# Designing a minibinder against bacterial CMP deaminase

Target, bacterial CMP deaminase: MSKWHQRYIDLAHTVASWSKDPSTKVGAVIVSPNREVLSTGYNGFPRGMIDRPDWYADREFKHKHVVHAEANAILNAARYGVRLQGCTLYVTHPPCPSCARTIAQAGIEFVVYDIPTDEGFKERWPLQTMKEAFTLYNLQTSELTPLSL

Starting binder: DDDDDDDSAERQLNMRLAIEAVDLFRDKLREAGVSEGEARRRMREFWQRIAAALPSDNPAAELLAIISEVLS

The two are predicted to dock like this:
Amino acid sequence: MSKWHQRYIDLAHTVASWSKDPSTKVGAVIVSPNREVLSTGYNGFPRGMIDRPDWYADREFKHKHVVHAEANAILNAARYGVRLQGCTLYVTHPPCPSCARTIAQAGIEFVVYDIPTDEGFKERWPLQTMKEAFTLYNLQTSELTPLSL
Amino acid sequence: DDDDDDDSAERQLNMRLAIEAVDLFRDKLREAGVSEGEARRRMREFWQRIAAALPSDNPAAELLAIISEVLS
Repeated sequence: MSKWHQRYIDLAHTVASWSKDPSTKVGAVIVSPNREVLSTGYNGFPRGMIDRPDWYADREFKHKHVVHAEANAILNAARYGVRLQGCTLYVTHPPCPSCARTIAQAGIEFVVYDIPTDEGFKERWPLQTMKEAFTLYNLQTSELTPLSL
Repeated sequence: DDDDDDDSAERQLNMRLAIEAVDLFRDKLREAGVSEGEARRRMREFWQRIAAALPSDNPAAELLAIISEVLS
């Protein structure tokens, strides 16, 4: 595994720390083929929406209105006219099928994702179904393998 | 008047410093031989520390100070 994959996943975790979501903090970093960071994003309510803690605590409300980190990173690039063709997206969580479709449509070629460490992740994320979607959408994906310390 | 090239270079430098700081901290945890669970806890705390430095008034100075601390 490339040492650079760990480095950019660590940066995605750093970006995730900006999220106002108290339970699920997701970060994403988009990197050019020449290793420049082109965009970042973290999960949160849309721009202009108040970040009320009680709205983040209400799971149904949050899931309806939150924008995923992957989408925010792509849309930040779009706001500044930055092309994403051939880039790599690094994200702290496996992208859901909806985000995977958005990633593919943005022209991003490679996705590297980490696996959350909390005990409930496997029950909440159908990872095998997500991997099947990645294959259907022709995304080249890599799961970050934890490095021994 | 486009001085965005200087701002872009500064942003890339700060990203490189953040990457270096985290990489060095991970190496120090590996050298110390802490458990996997303790390493993950300390990495989360360190990510938060780096995340606080990036939007500061002088990110490069803060990140270099953090790097010096990790190496000491």

Nothing here was measured: all structures and all effects on binding are a model's predictions.

## The target's Trp18 and its Arg7–Leu11 patch

What does P55R + L64E do to the starting binder? Predicted binding is greatly improved. Binder Pro55, in helix 2, only grazes target Trp18, whereas Arg55 lies against that ring and hydrogen-bonds to target Tyr42. Arginine suits such a site, with a long chain to cover an aromatic surface and a tip that donates hydrogen bonds. Position 64 has no lasting target contact before or after, so Arg55 is the likelier cause, though it is not tested alone. This variant becomes the parent sequence, the best design so far, to which further replacements are applied.

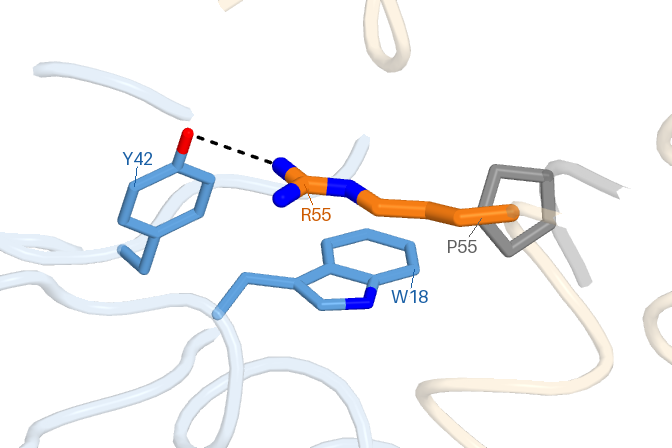
P55R beside target Trp18 and Tyr42, with the old side chain gray, the new one orange and target residues blue. In every panel, a dashed line is a polar contact in that particular model; some don't hold up in repeat predictions, and the text doesn't count them.

How does Q12L + I19F compare with this parent sequence? It is predicted to bind far worse and is dropped. In binder helix 1, Gln12 touches target Glu36 and hydrogen-bonds to the Val37 backbone, while Ile19 nestles among target Arg7, Tyr8 and Leu11. The variant cannot be placed reliably. Leucine's side chain cannot make that hydrogen bond, and phenylalanine may be too large for the patch.

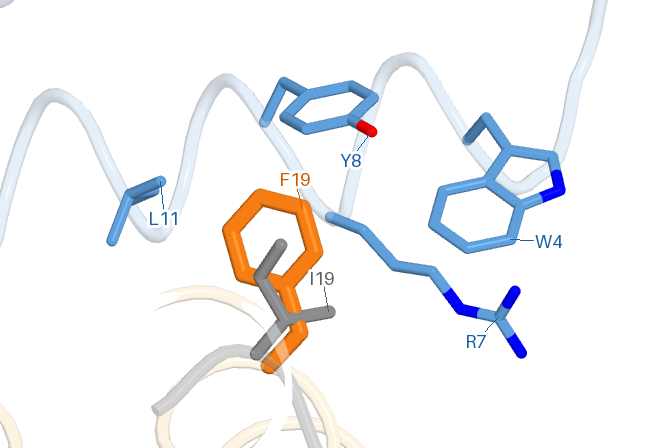
I19F laid onto the parent pose, near target Trp4, Arg7, Tyr8 and Leu11.

What about I19W + L29R? This is a large predicted loss, and the parent sequence stays. No dependable binding position emerges. Tryptophan may crowd the site of binder Ile19, while arginine puts a charge where binder Leu29 meets the nonpolar target Leu149. Both trials with a ring at position 19 fare badly, although neither isolates it.

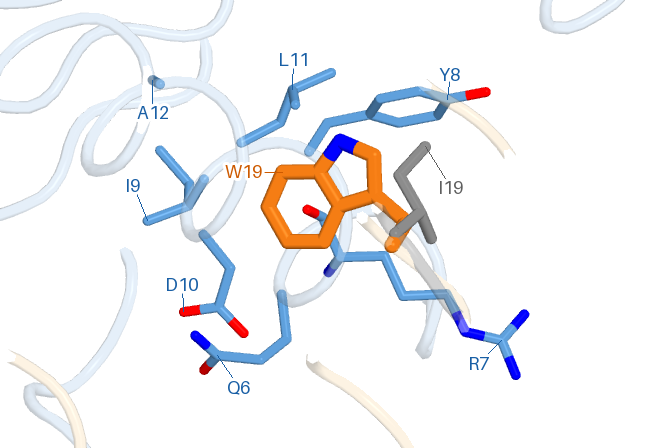
I19W laid onto the parent pose, beside target residues Gln6 through Ala12.

## Binder helix 2 and the target's C-terminal stretch

What follows from L29G + R40Y + M43R + L54M? Predicted binding is sharply reduced, so none is kept. In the parent sequence, Leu29, Arg40, Met43 and Leu54 touch target Leu149, Thr117, Leu147 and Trp18, respectively. Glycine may loosen helix 1, and Arg43 brings charge to a nonpolar contact, but with no trustworthy model of the complex the cause stays open.

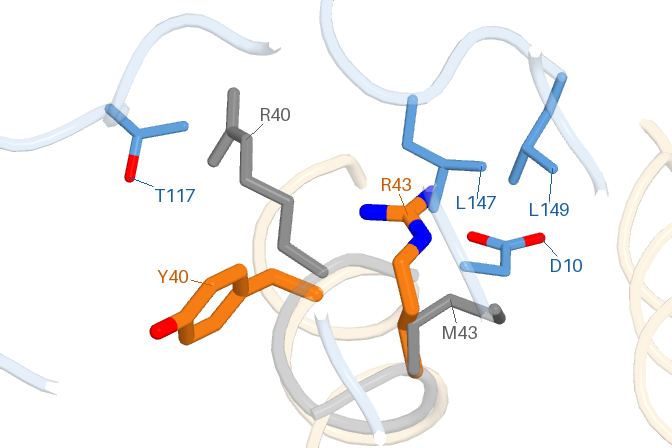
R40Y + M43R laid onto the parent pose, with target Asp10, Thr117, Leu147 and Leu149.

How does D4H + V22I + A39L + A51I fare? It is expected to reduce affinity greatly and is discarded. Its placement is uncertain, leaving only the old contacts as clues. Binder Asp4 has no stable partner, Val22 meets target Asp10, and Ala39 meets target Leu149. Binder Ala51 sits against target Thr14 and Trp18, with a backbone hydrogen bond to the latter, so a branched isoleucine could push these surfaces apart.

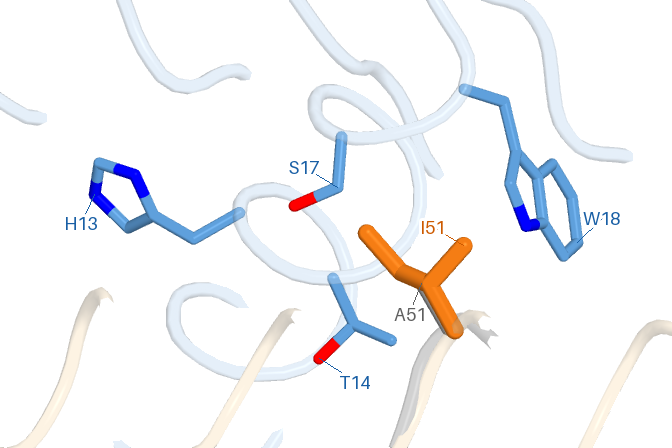
A51I laid onto the parent pose, facing target His13, Thr14, Ser17 and Trp18.

What is the effect of R30Y + W47R + I50L + L54Y? The set is predicted to be strongly deleterious and is not retained. It alters much of the helix 2 face: Trp47 against target Asp10 and His13, Ile50 against target Thr14, and Leu54 against target Trp18. Binder Arg30, beside target Leu149, changes too. No convincing arrangement results, perhaps because arginine cannot stand in for tryptophan's broad ring, even near an aspartate.

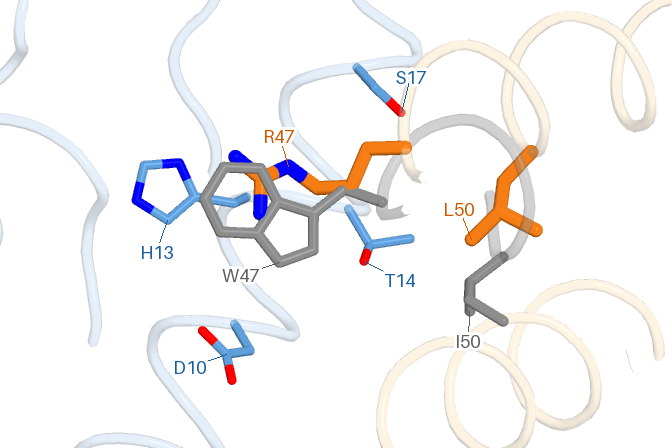
W47R + I50L with target Asp10, His13, Thr14 and Ser17.

What does L29K + L54F do? Predicted binding is reduced, and the parent sequence stands. Binder Lys29 gives up the contact with target Leu149, while Phe54 still reaches target Trp18. Elsewhere, binder Arg55 loses its hydrogen bond to target Tyr42, and binder Asp23 stops resting against target Arg7. The larger ring may disturb how the helices sit.

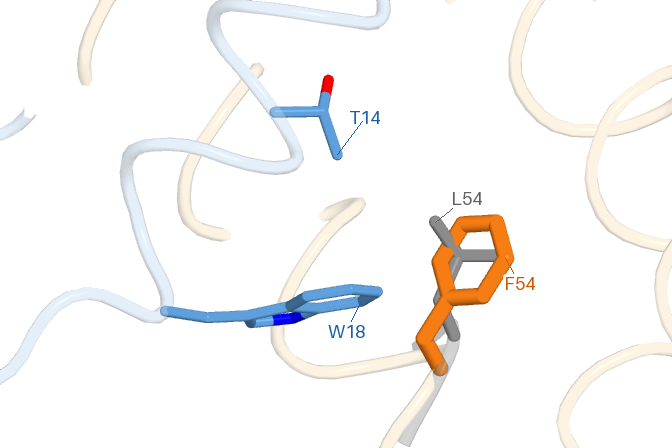
L54F next to target Thr14 and Trp18.

And A39K + R55L? The pair is predicted to bind far worse and is set aside. Leucine cannot reproduce the hydrogen bond from binder Arg55 to target Tyr42, and lysine adds length and charge where binder Ala39 meets target Leu149. Either could matter, as the variant has no reliably modelled interface.

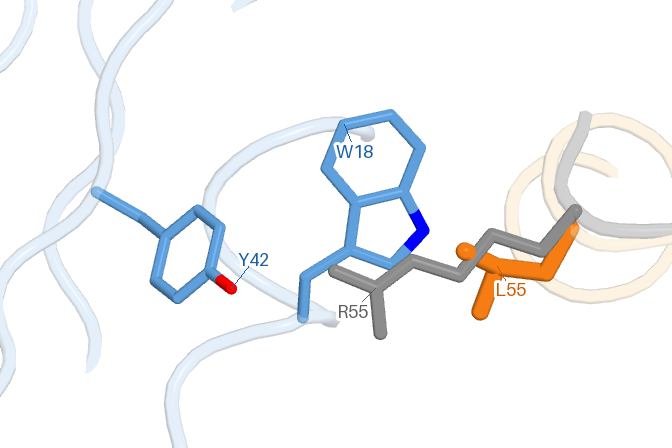
R55L laid onto the parent pose, beside target Trp18 and Tyr42.

Where does D4Y + Q12V + R30F + M43Y lead? To a predicted loss, so it is not carried forward. The binder shifts and finds new partners: Tyr4 hydrogen-bonds to target Asn72 and the Tyr42 backbone, Tyr43 hydrogen-bonds to target Asp10, and Val12 touches target Val37 and Leu38. However, binder Phe30 has no lasting contact, the Gln12 hydrogen bond is gone, and target Asp10 loses its contact with binder Val22 and its salt bridge with binder Arg26. The new contacts apparently do not repay the old.

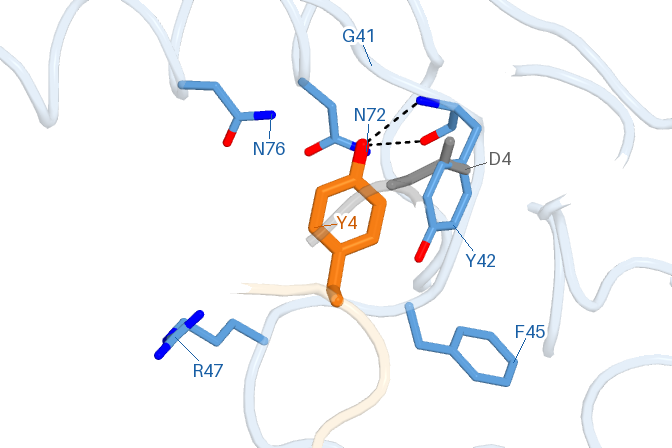
D4Y near target Tyr42, Arg47 and Asn72, with the old binder laid onto the new pose.

## Along the target helix from Lys3 to Trp18

How does V22L + R30K + W47Y + Q48E compare? It is expected to enhance affinity and becomes the new parent sequence. Binder Leu22 reaches target Leu11 as well as Asp10. Binder Tyr47 keeps a ring against target Asp10 and His13, adds contact with Thr14, and hydrogen-bonds to Asp10. Binder Lys30 lets go of target Leu149, and position 48 still only brushes target Ser17. Leu22 and Tyr47 are the plausible contributors, though their effects cannot be separated.

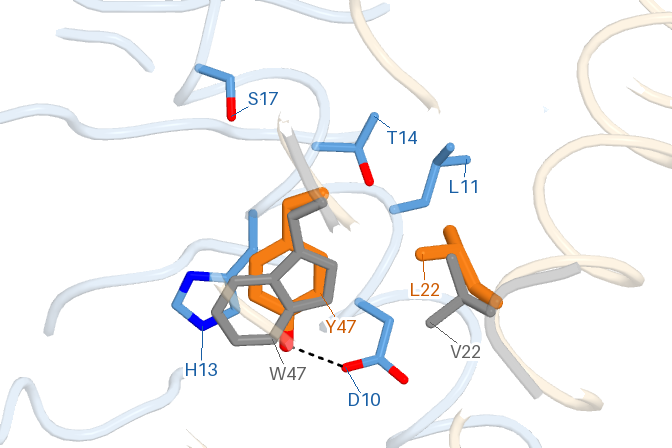
W47Y + V22L facing target Asp10, Leu11, His13 and Thr14.

What happens with R16M + D23A + E31R + D57L? Predicted binding is essentially unchanged, and the parent sequence is retained. Binder Asp23 forms salt bridges with target Lys3 and Arg7, whereas Ala23 merely touches Arg7. The other replaced positions make no stable target contact either way. These salt bridges may be worth little, as is common when water competes for the charges.

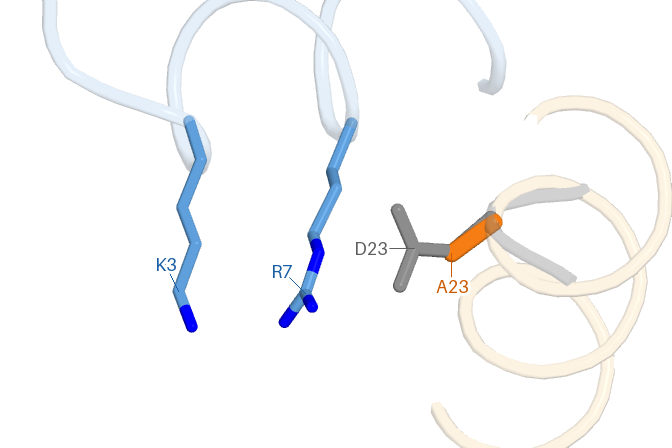
D23A beside target Lys3 and Arg7.

What should be expected of R26H + A51S? A large predicted loss, and neither is kept. Binder His26 still touches target Gln6 and reaches Leu147, but trades the salt bridge with target Asp10 for a hydrogen bond. Binder Ser51 keeps alanine's contacts and adds hydrogen bonds to target Ser17 and Trp18. The lost charge pairing, or the cost of burying a hydroxyl, may outweigh these additions.

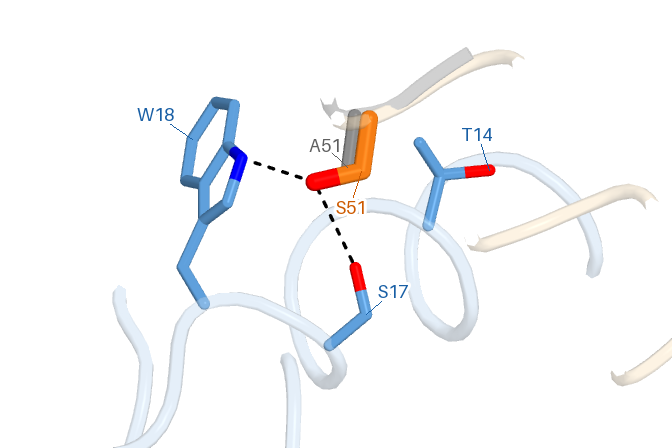
A51S with target Thr14, Ser17 and Trp18.

How does the binder respond to M15G + E36D + R40L + M43F? It is predicted to bind much worse, and the set is dropped. Its position on the target becomes uncertain. Binder Glu36, Arg40 and Met43 make only glancing contacts in the parent sequence, but Met15 covers target Leu11 and Val37. Glycine removes that nonpolar cover and favors helices poorly, making it the leading suspect.

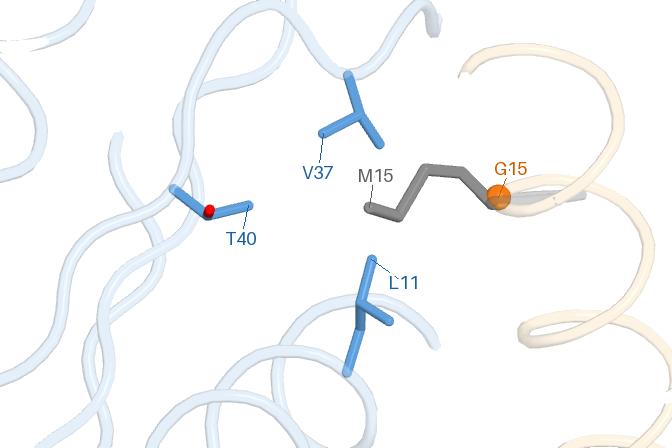
M15G laid onto the parent pose, near target Leu11, Val37 and Thr40.

What comes of M43G + A51Q? Predicted binding is greatly reduced, leaving the parent sequence in place. Binder Gly43 loses a faint contact with target Asp10. Binder Gln51 touches target Trp18 but lacks alanine's backbone hydrogen bond to it and the contact with target Thr14. Binder Arg55 also loses its bond to target Tyr42, and Asp23 its packing against target Arg7. Glutamine may be too long here, although glycine could also weaken helix 2.

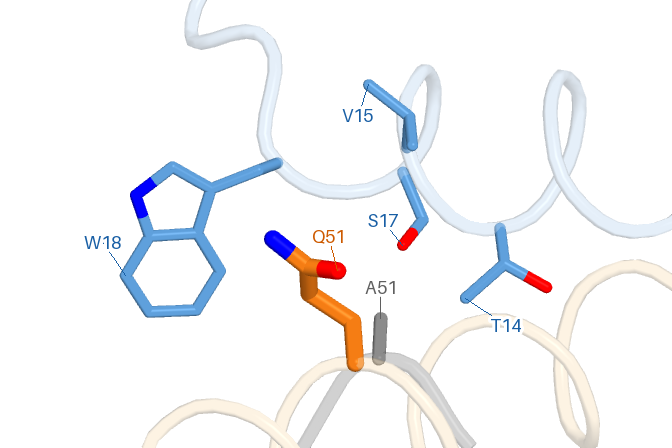
A51Q facing target Thr14, Val15, Ser17 and Trp18.

What does D23S + D27E do? It is predicted to be roughly neutral and is not adopted. Binder Ser23 loses the salt bridges to target Lys3 and Arg7, and Glu27 does not maintain Asp27's bridge to Lys3. This agrees with the trial containing D23A: these charge pairs appear dispensable.

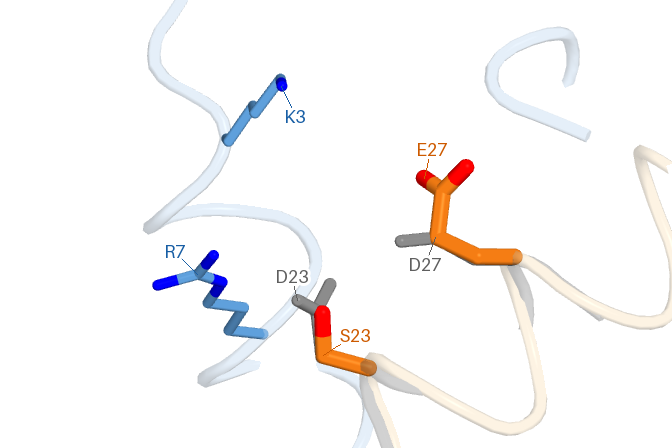
D23S + D27E beside target Lys3 and Arg7.

## The surface around target Asp10 and Leu11

How does L22Y + E36S + Y47W + R55A fare? It is predicted to be highly deleterious and is discarded. No credible complex is obtained. The replacements remove the groups that hydrogen-bond from binder Tyr47 to target Asp10 and from binder Arg55 to target Tyr42, and put a ring where Leu22 fits against target Asp10 and Leu11. Binder Glu36 is peripheral and Trp47 is tolerated in earlier designs, so suspicion falls mainly on Tyr22 and Ala55.

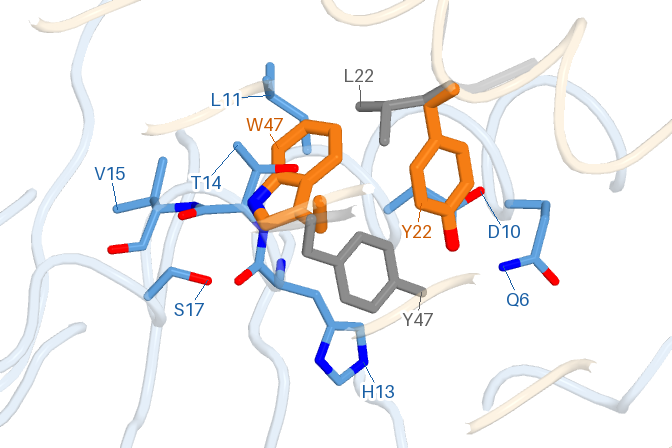
Y47W + L22Y laid onto the parent pose, near target Asp10, Leu11, His13 and Thr14.

What about L22Y + E36D + Y47M + L54F? This is a large predicted loss, and the parent sequence remains. Binder Tyr22 hydrogen-bonds to target Asp10, while Met47 keeps only a packing contact with it. Binder Asp36 reaches target Ser148, and Phe54 touches target Thr14 and Trp18. The binder shifts, losing Arg26's salt bridge to target Asp10 and Gln12's bond to the target Val37 backbone. Tyr22 may be displacing a more useful partner of Asp10.

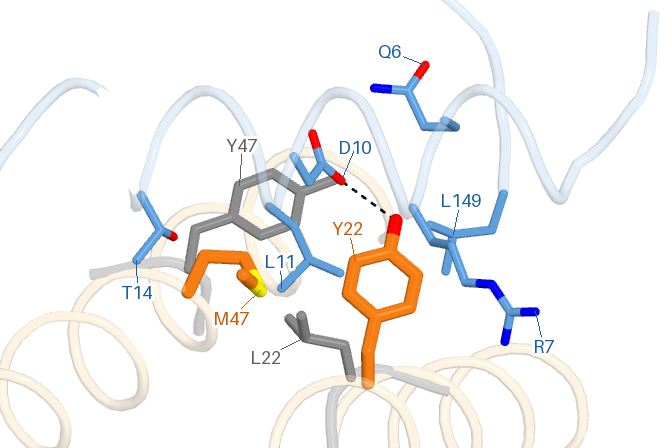
L22Y + Y47M near target Arg7, Asp10, Leu11 and Thr14, with the old binder laid onto the new pose.

What is the result of M15Y + A18F? The pair is expected to reduce affinity sharply and is not kept. Binder Tyr15 retains contact with target Leu11 and Val37. Binder Ala18 scarcely reaches target Leu11, whereas Phe18 spreads over Asp10, Leu11 and Thr14. Binder Ile19 gains target Trp4, but both Ile19 and Leu22 lose target Leu11, suggesting that the added bulk displaces well-fitted neighbors.

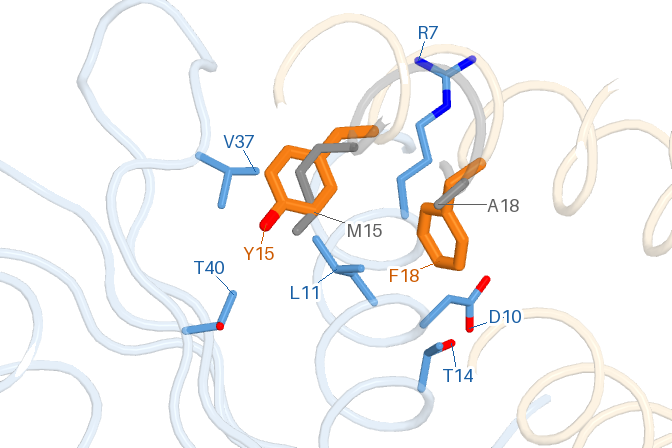
M15Y + A18F with target Asp10, Leu11, Thr14 and Val37.

## The whole interface

The best design carries V22L + R30K + W47Y + Q48E + P55R + L64E. It is predicted to bind far better than the starting binder, with a confidently modelled interface.

Final binder: DDDDDDDSAERQLNMRLAIEALDLFRDKLKEAGVSEGEARRRMREFYERIAAALRSDNPAAELEAIISEVLS

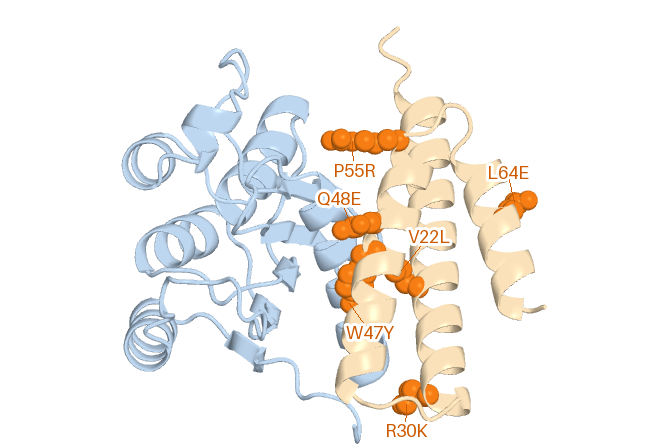
The final complex, with the target pale blue, the binder pale orange and side chains that differ from the start as orange spheres.

The predictions favor two binder helices fitted closely along the target helix that carries Asp10, Leu11, Thr14 and Trp18. Because every trial combines replacements, the preferences at single positions are inferences.

On helix 1, they favor nonaromatic, nonpolar Met15, Ile19 and Leu22 around target Leu11, with a small residue at binder position 18. Gln12 supplies a hydrogen bond to the target Val37 backbone, and Arg26 a positive charge for target Asp10. On helix 2, they favor Tyr47, whose ring and hydroxyl both suit the Asp10 site, and aliphatic Ile50, Ala51 and Leu54 over target Thr14 and Trp18, with position 51 kept small. Arg55 extends this face to target Tyr42. The acidic side chains at binder positions 23 and 27 seem optional.

The predictions disfavor variants with rings at binder positions 15, 18, 19, 22 or 54, larger residues at 51, glycine within the helices, or the loss of Arg26 or Arg55. New contacts bring no predicted gain here when they come at the expense of those around target Asp10 and Leu11.